# A nanobody against a Sphingobium DUF6894 protein

A phenylalanine on one of the target's helices marks this binding site, which also includes hydrophobic strand residues and acidic loops. The target is a DUF6894 domain-containing protein from Sphingobium, possibly just one domain of it.

Target sequence: MRICVARYFFNMQSEPDLDGTEFDSDKDAKCAAVQFAGSLLAHEPGLISASDSWRLEVADEGGTIIYALTVAANDVPPGRPSFAT

Starting nanobody: EVQLVESGGGLVQPGGSLRLSCAASGFTFSVYNMAWYRQAPGKGRELVAGINVFGATRYADSVKGRFTISRDNAKNTLYLQMNSLRPEDTAVYYCAATERFNPSESFADHWGQGTLVTVSS

This is the structural model for those sequences.
């Protein structure tokens, strides 16, 4: 039985992925995006320093964004808990 | 300090084979998309083959079926197996690395110095 695969595009910082990568499912493509983002940020922490955010979008072959990762970091003043709601 | 060092170039007869290697250091190889480019005398630099962080490959139409790109993340090494070589494959071959998934024809974050491949009778 041949496994049906689909092609997914990993658009980093809005720069398009023109080639794409085949995965067996949306779930596998999303998992790959999370694993890649974690590895890249661990080895390139300057990508999200200061108030900038880092974004990775996963699109299917039809161009639909099916998943997005956004990582942001901000300084927090001492002694004040702060919760975004 | 980022370094990409190509090796394996040389003189070969038409129909012959060569295997190029690119040893990488100074960065985390496994999170970079890698590619081979080539530049023939008097011509622009062109993409030959690419391999992304997930292992997916792409090839220029002129080399499909003859060239195979691969990577060994444990050895920080990129490879290009070139079979059925033709005179038009004569060029300087460059190893390239980028964080981007869209390797441009002339653009990468890091470049090697190149290795010469000459295909001649």
């Amino acid at each position: 039985m041949r496994i049906c695969v689909a092609r997914y595009f990993f658009n980093m910082q809005s720069e398009p992925d023109l080639d794409g990568t085949e995965f067996d499912s949306d779930k596998d493509a999303k998992c790959a995006a999370v694993q890649f983002a974690g590895s890249l940020l661990a080895h390139e922490p300057g990508l999200i320093s200061a108030s900038d955010s880092w974004r990775l979008e996963v699109a299917d072959e039809g161009g639909t964004i099916i998943y997005a990762l956004t990582v942001a970091a901000n300084d927090v003043p001492p002694g004040r808990p702060s919760f975004a709601t | 300090e980022v370094q990409l060092v190509e090796s394996g170039g040389g003189l070969v007869q038409p129909g012959g084979s060569l295997r190029l290697s690119c040893a990488a250091s100074g960065f985390t190889f496994s999170v970079y998309n890698m590619a081979w480019y080539r530049q023939a005398p008097g011509k622009g630099r062109e993409l030959v083959a690419g391999i992304n962080v997930f292992g997916a490959t792409r090839y220029a139409d002129s080399v499909k079926g003859r060239f195979t790109i691969s990577r060994d993340n444990a050895k920080n090494t990129l490879y290009l197996q070139m079979n059925s070589l033709r005179p038009e494959d004569t060029a300087v071959y460059y190893c390239a690395a980028t964080e981007r998934f869209n390797p441009s024809e002339s653009f990468a974050d890091h470049w090697g110095q190149g290795t010469l491949v000459t295909v001649s009778s």

All structures and outcomes here are computed predictions, plausible but unverified by experiment. Numbering is sequential along each chain, with no antibody scheme. Residues belong to the binder unless marked as the target's, and the starting nanobody is the first running best.

## Across the three binding loops

Problem 1. Should the variant with N52→Y, R58→N and N102→L be considered a downgrade?

Solution. Yes, a large predicted downgrade. Originally, N52 hydrogen-bonds to target T21, R58 forms a salt bridge with target D19, and N102 rests against target L18. The variant cannot be placed reliably, and this round singles out no mutation.

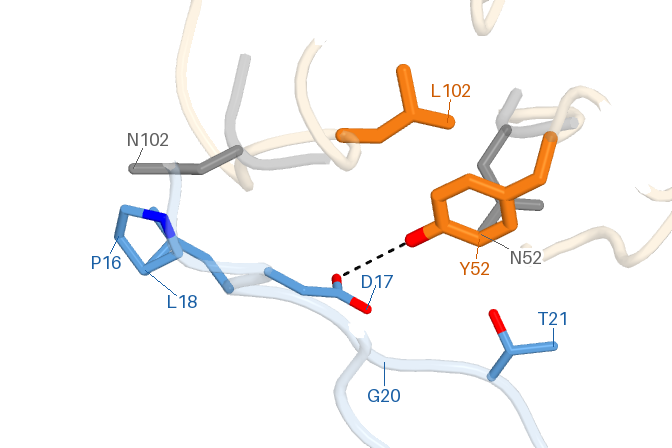
N102→L and N52→Y near target L18 and T21, with old side chains gray, new ones orange and target residues blue. Throughout, dashed lines are the polar contacts of just the one model drawn; the text counts only contacts that most of the models share.

Problem 2. Do V31→L, F54→W and F101→L make a better or a worse binder?

Solution. A much worse one, by prediction. V31 touches target S39 and L40, while F54 and F101 both meet target F10 and the helical phenylalanine, target F36. The new pose is uncertain, but all three replacements are hydrophobic, suggesting that shape matters too.

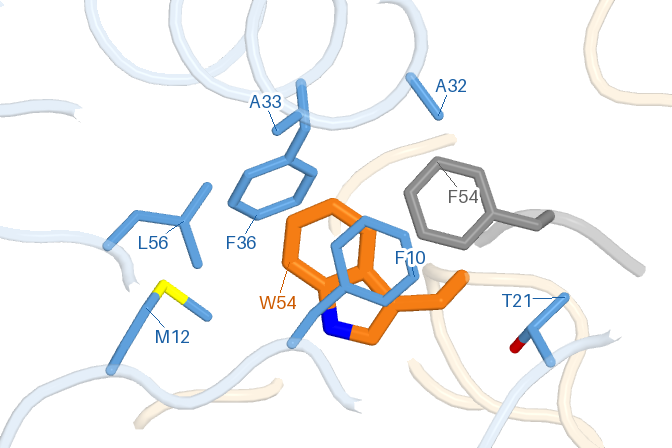
F54→W among target F10, T21, A32 and F36.

Problem 3. What does R58→H do to the strength of the complex?

Solution. It is predicted to weaken it. Histidine is shorter and mostly neutral, so it probably cannot maintain the salt bridge to target D19, though its placement is unresolved.

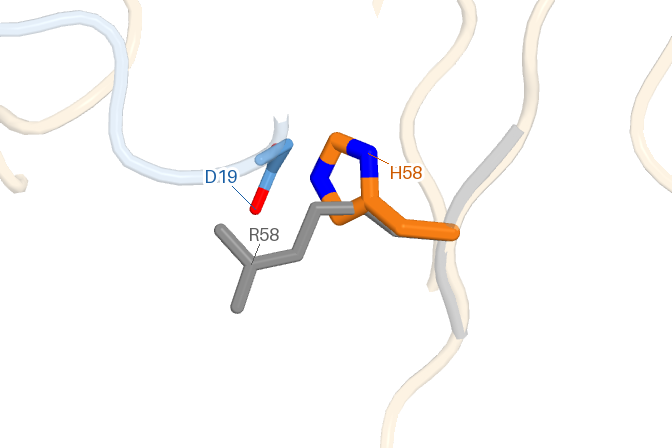
R58→H beside target D19, overlaid on the earlier pose.

Problem 4. Do Y32→K, R58→G and N102→D make the association less stable?

Solution. Yes, modelled stability falls. The tyrosine bonded to target E44 and the arginine paired with target D19 are both removed, and an acid is added near an acidic loop. Without a dependable pose, any of these could be responsible.

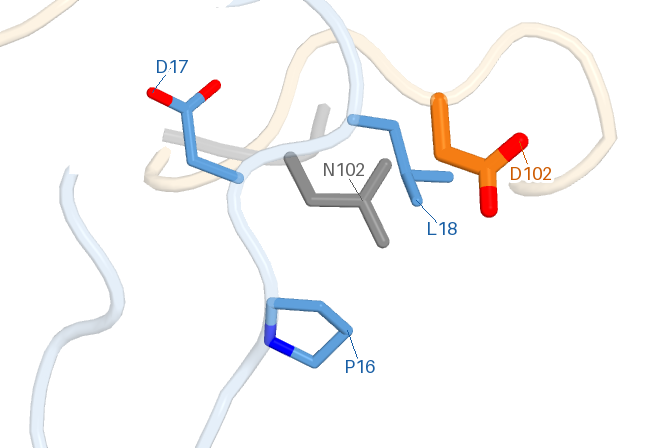
N102→D near target P16, D17 and L18, overlaid on the earlier pose.

Problem 5. Would a variant with T28→Q, V31→S and F101→Y be preferred over the running best?

Solution. No, the running best is expected to bind far better. The mutations alter CDR1 contacts with target S39, L40 and H43, along with a CDR3 ring touching target F10 and F36. What replaces those contacts is unclear.

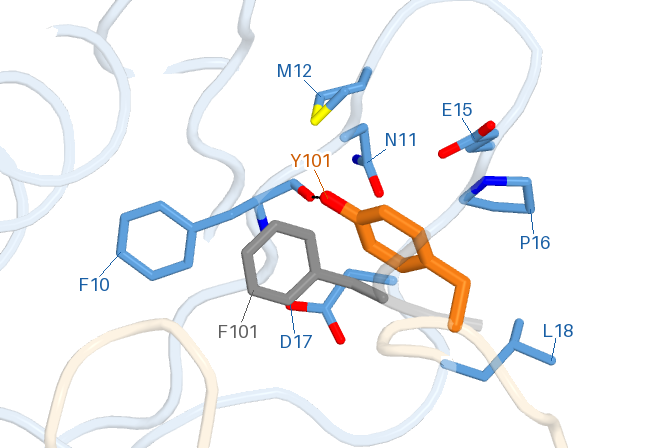
F101→Y near target F10, M12 and D17.

## The helix edge and the acidic loops

Problem 6. Is T28→E a downgrade from the running best?

Solution. No, it is a large predicted upgrade and is carried forward. Threonine touches and hydrogen-bonds to target H43, whereas glutamate only touches it. A carboxylate could suit a partly protonated histidine, but the contacts alone do not explain the gain.

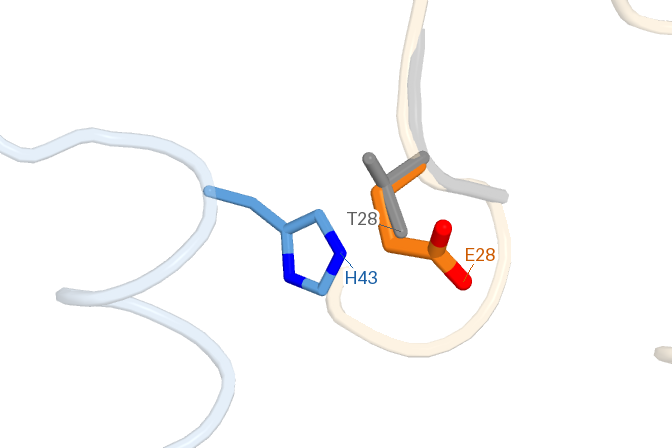
T28→E beside target H43.

Problem 7. Does R58→K make this a better or a worse binder?

Solution. A far worse one, in the prediction. Lysine keeps both the packing and the salt bridge with target D19, so the contacts leave this loss unexplained.

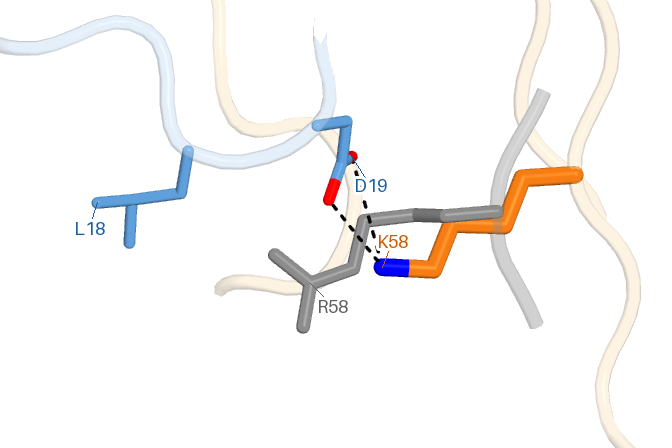
R58→K near target L18 and D19.

Problem 8. How does E99→R affect the strength of the complex?

Solution. It strengthens the modelled complex and joins E28 in the running best. Glutamate sits uncomfortably close to target E44, while arginine forms a salt bridge with it and still lies against target L40. Turning repulsion into attraction is the likely benefit. E28 also gains a hydrogen bond to target H43, and Y32 settles against target E44.

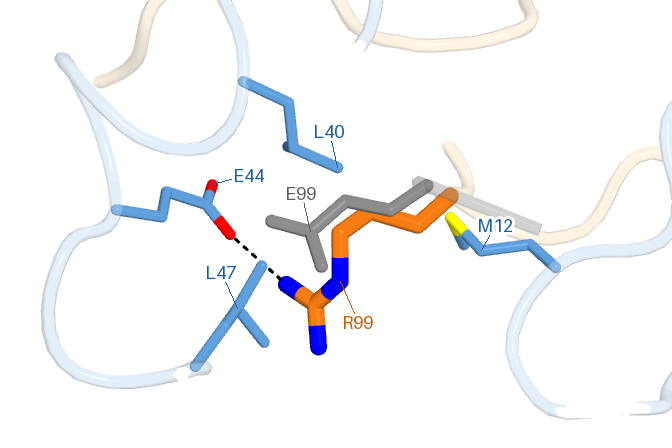
E99→R among target L40, E44 and L47.

Problem 9. Do E28→D, R58→T and P103→V destabilize the association?

Solution. Yes, predicted stability drops sharply. D28 preserves the contacts with target H43, but T58 loses target D19, and Y32 lets go of target E44. Where P103 only grazes target D19, the V103 backbone hydrogen-bonds to it, as does S104. These new bonds apparently cannot compensate.

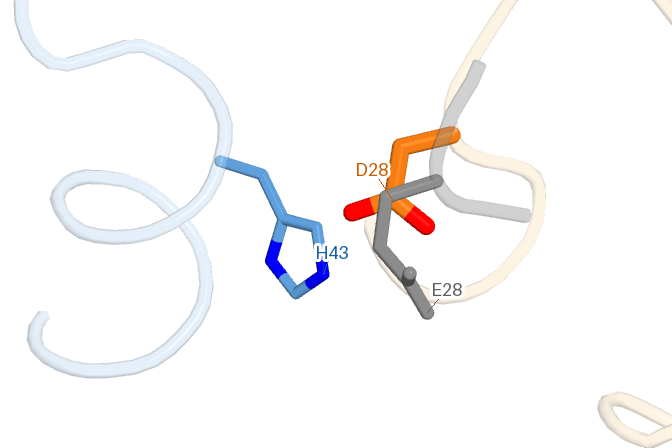
E28→D beside target H43.

Problem 10. Would R100→S be preferred for engaging the target?

Solution. No, neither version is predicted to bind better, so R100 stays. Its salt bridge to target E15 becomes a hydrogen bond. R99, P103 and F107 gain contacts with target M12, L18 and E15 respectively, while N102 leaves target L18 and E28 loses its hydrogen bond. The changes may roughly cancel.

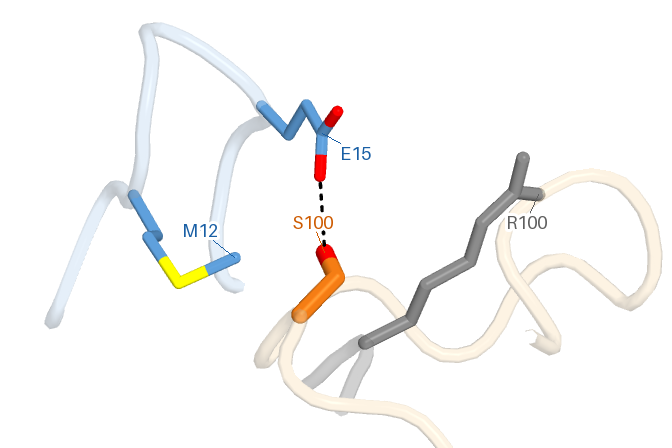
R100→S near target M12 and E15.

## The aromatic patch and its borders

Problem 11. Should F54→M count as a downgrade?

Solution. Yes, a severe one by prediction. F54 nestles among target F10, T21, F23, A32 and F36, spanning strands and helix. The variant has no trustworthy pose, but flexible methionine plausibly fills this space less well than a flat ring.

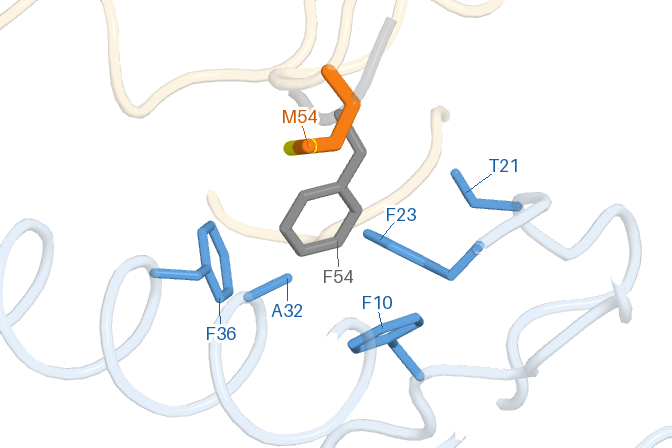
F54→M among target F10, T21, F23, A32 and F36.

Problem 12. Is the binder better or worse with S30→G, Y32→M and F54→H?

Solution. It is expected to be far worse. S30 only brushes target S39, but methionine lacks the hydroxyl that Y32 offers target E44, and histidine brings polarity to a hydrophobic patch. The pose is uncertain, and the effects cannot be separated.

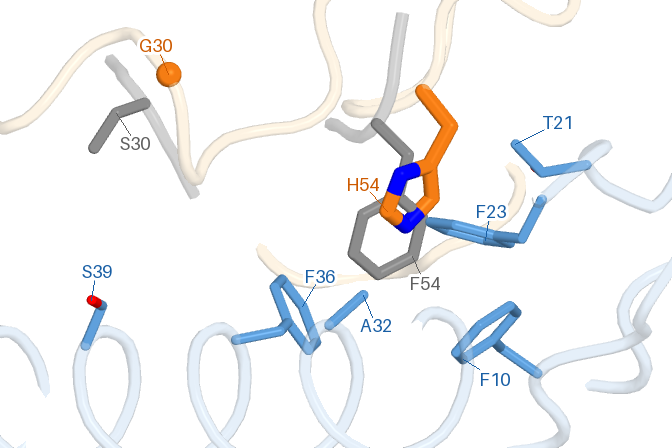
F54→H and S30→G near target F10, F36 and S39.

Problem 13. What do S30→Y, N52→Y and R99→W do to the strength of the complex?

Solution. They greatly weaken it in the model. Tryptophan cannot reproduce the salt bridge to target E44, and the tyrosines add bulk near target S39 and T21. No reliable pose shows which matters most.

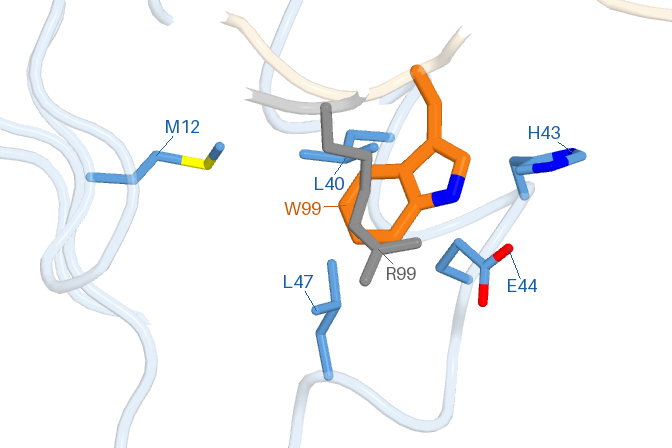
R99→W near target L40, E44 and L47.

Problem 14. Does F101→Y make the association less stable?

Solution. Yes, much less stable, as computed. Phenylalanine lies against target F10, D17 and F36, whereas tyrosine merely skims target L18 and D19. Y32 also loses target E44, and N102 loses target L18. The added hydroxyl may be difficult to accommodate beside the target's rings.

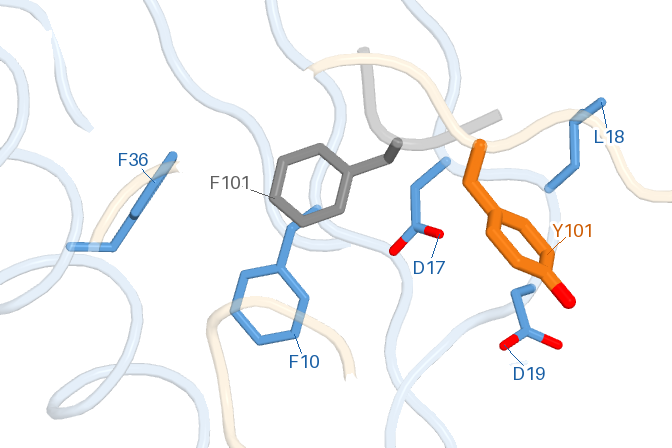
F101→Y with target F10, D17, L18, D19 and F36.

Problem 15. Would N52→Y alone be preferred over the running best?

Solution. No, predicted binding strongly favors the running best. Compact asparagine hydrogen-bonds to target T21, where tyrosine may be too bulky, although its position is unresolved. This mutation could also contribute to the losses in rounds 1 and 13.

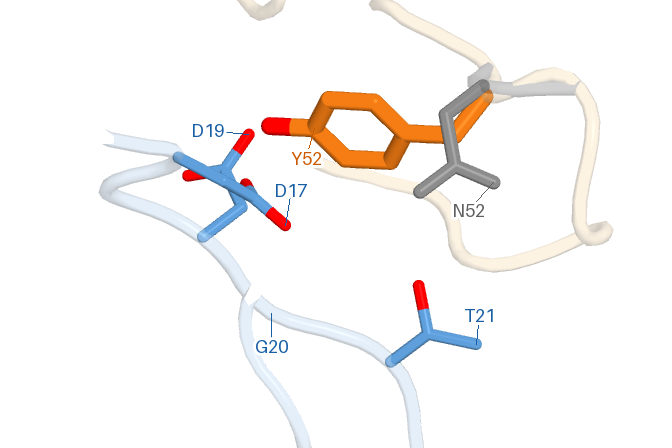
N52→Y near target D19, G20 and T21, overlaid on the earlier pose.

## CDR3 and the surfaces around it

Problem 16. Is the combination of R58→K, R100→S and A108→V a downgrade?

Solution. No, it is a predicted upgrade, and all three mutations are carried forward. K58 retains the salt bridge to target D19, and S100 trades a salt bridge for a hydrogen bond to target E15. Position 108 makes no lasting target contact before or after. P103 takes over from N102 against target L18, and F107 reaches target E15.

Individually, on earlier designs, R58→K fares far worse and R100→S is neutral. A108→V is never tested alone, so no single mutation earns the credit.

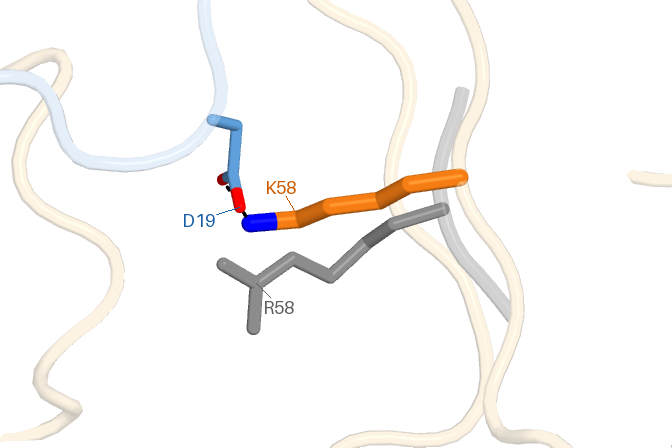
R58→K beside target D19.

Problem 17. Does F107→H give a better or a worse binder?

Solution. Neither; predicted binding stays comparable, and F107 remains. Histidine keeps the contact with target E15 and adds a hydrogen bond, but N102 loses its own contact with that residue, perhaps offsetting the gain.

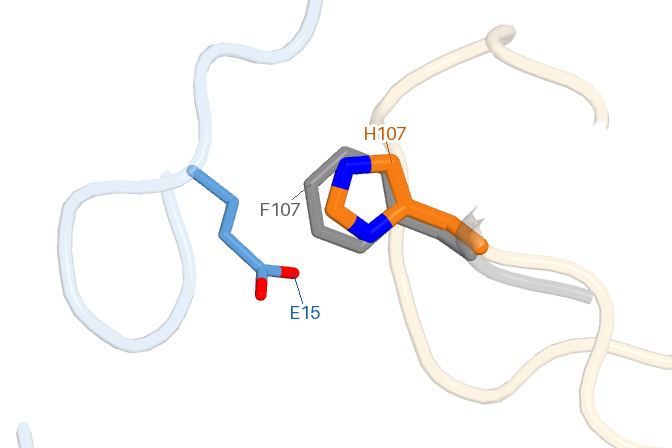
F107→H beside target E15.

Problem 18. How do R99→W, F101→Y and P103→K change the strength of the complex?

Solution. They are predicted to weaken it greatly. R99 pairs with target E44 and touches target L40 and L47, F101 meets the aromatic patch, and P103 rests on target L18. With all three changed and no dependable pose, the cause stays open.

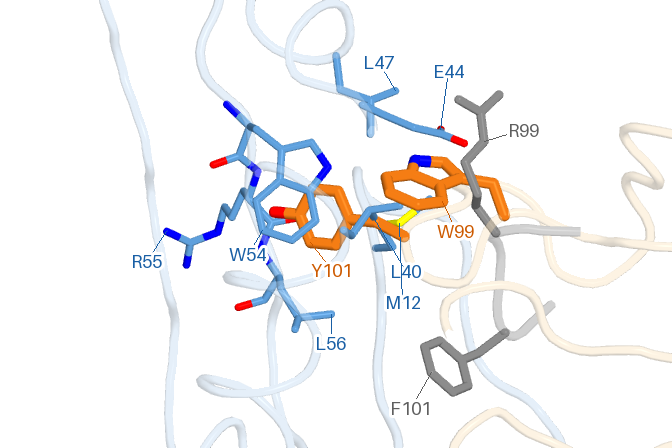
F101→Y and R99→W near target M12, L40, E44 and L47, overlaid on the earlier pose.

Problem 19. Does F101→Y alone destabilize the association of the current running best?

Solution. Yes, modelled stability declines, though less than in round 14. Tyrosine now keeps the contacts with target F10, D17 and F36, but F54 loses target F36. Making room for the hydroxyl may disturb the neighboring ring.

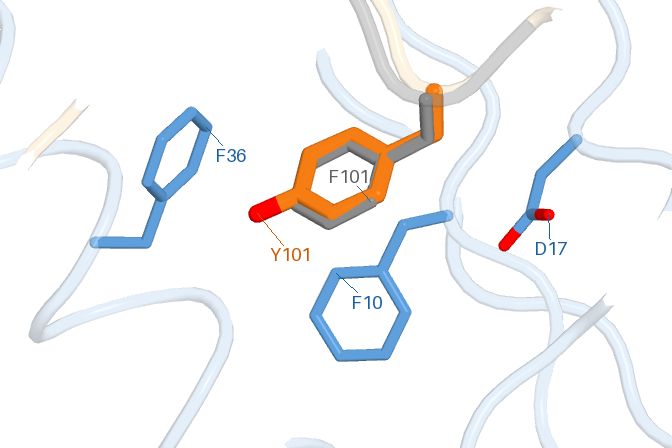
F101→Y among target F10, D17 and F36.

## The whole interface

The best design overall comes from round 16. It carries T28→E, R58→K, E99→R, R100→S and A108→V, has a confidently modelled interface, and is predicted to bind far better than the start.

Final sequence: EVQLVESGGGLVQPGGSLRLSCAASGFEFSVYNMAWYRQAPGKGRELVAGINVFGATKYADSVKGRFTISRDNAKNTLYLQMNSLRPEDTAVYYCAATRSFNPSESFVDHWGQGTLVTVSS

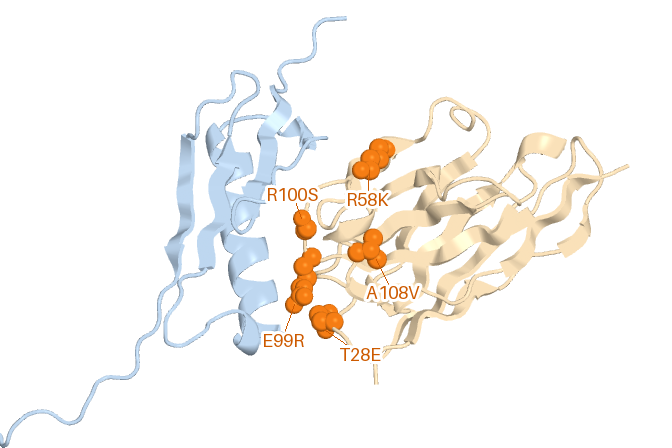
The final complex, with the target pale blue, the binder pale orange and side chains differing from the start as orange spheres.

The predictions favor phenylalanines at binder positions 54 and 101, against target F10 and F36, and a compact asparagine at 52, bonded to target T21. Around this core, they favor glutamate at 28 beside target H43 and arginine at 99 opposite target E44. Position 58 appears to need a positive charge for target D19, although lysine succeeds only in one combination. The edge at target E15 is more tolerant, accepting arginine or serine at 100 and phenylalanine or histidine at 107.

The predictions argue against methionine at 54, tyrosine at 52 or 101, histidine at 58, and an acidic side chain at 99.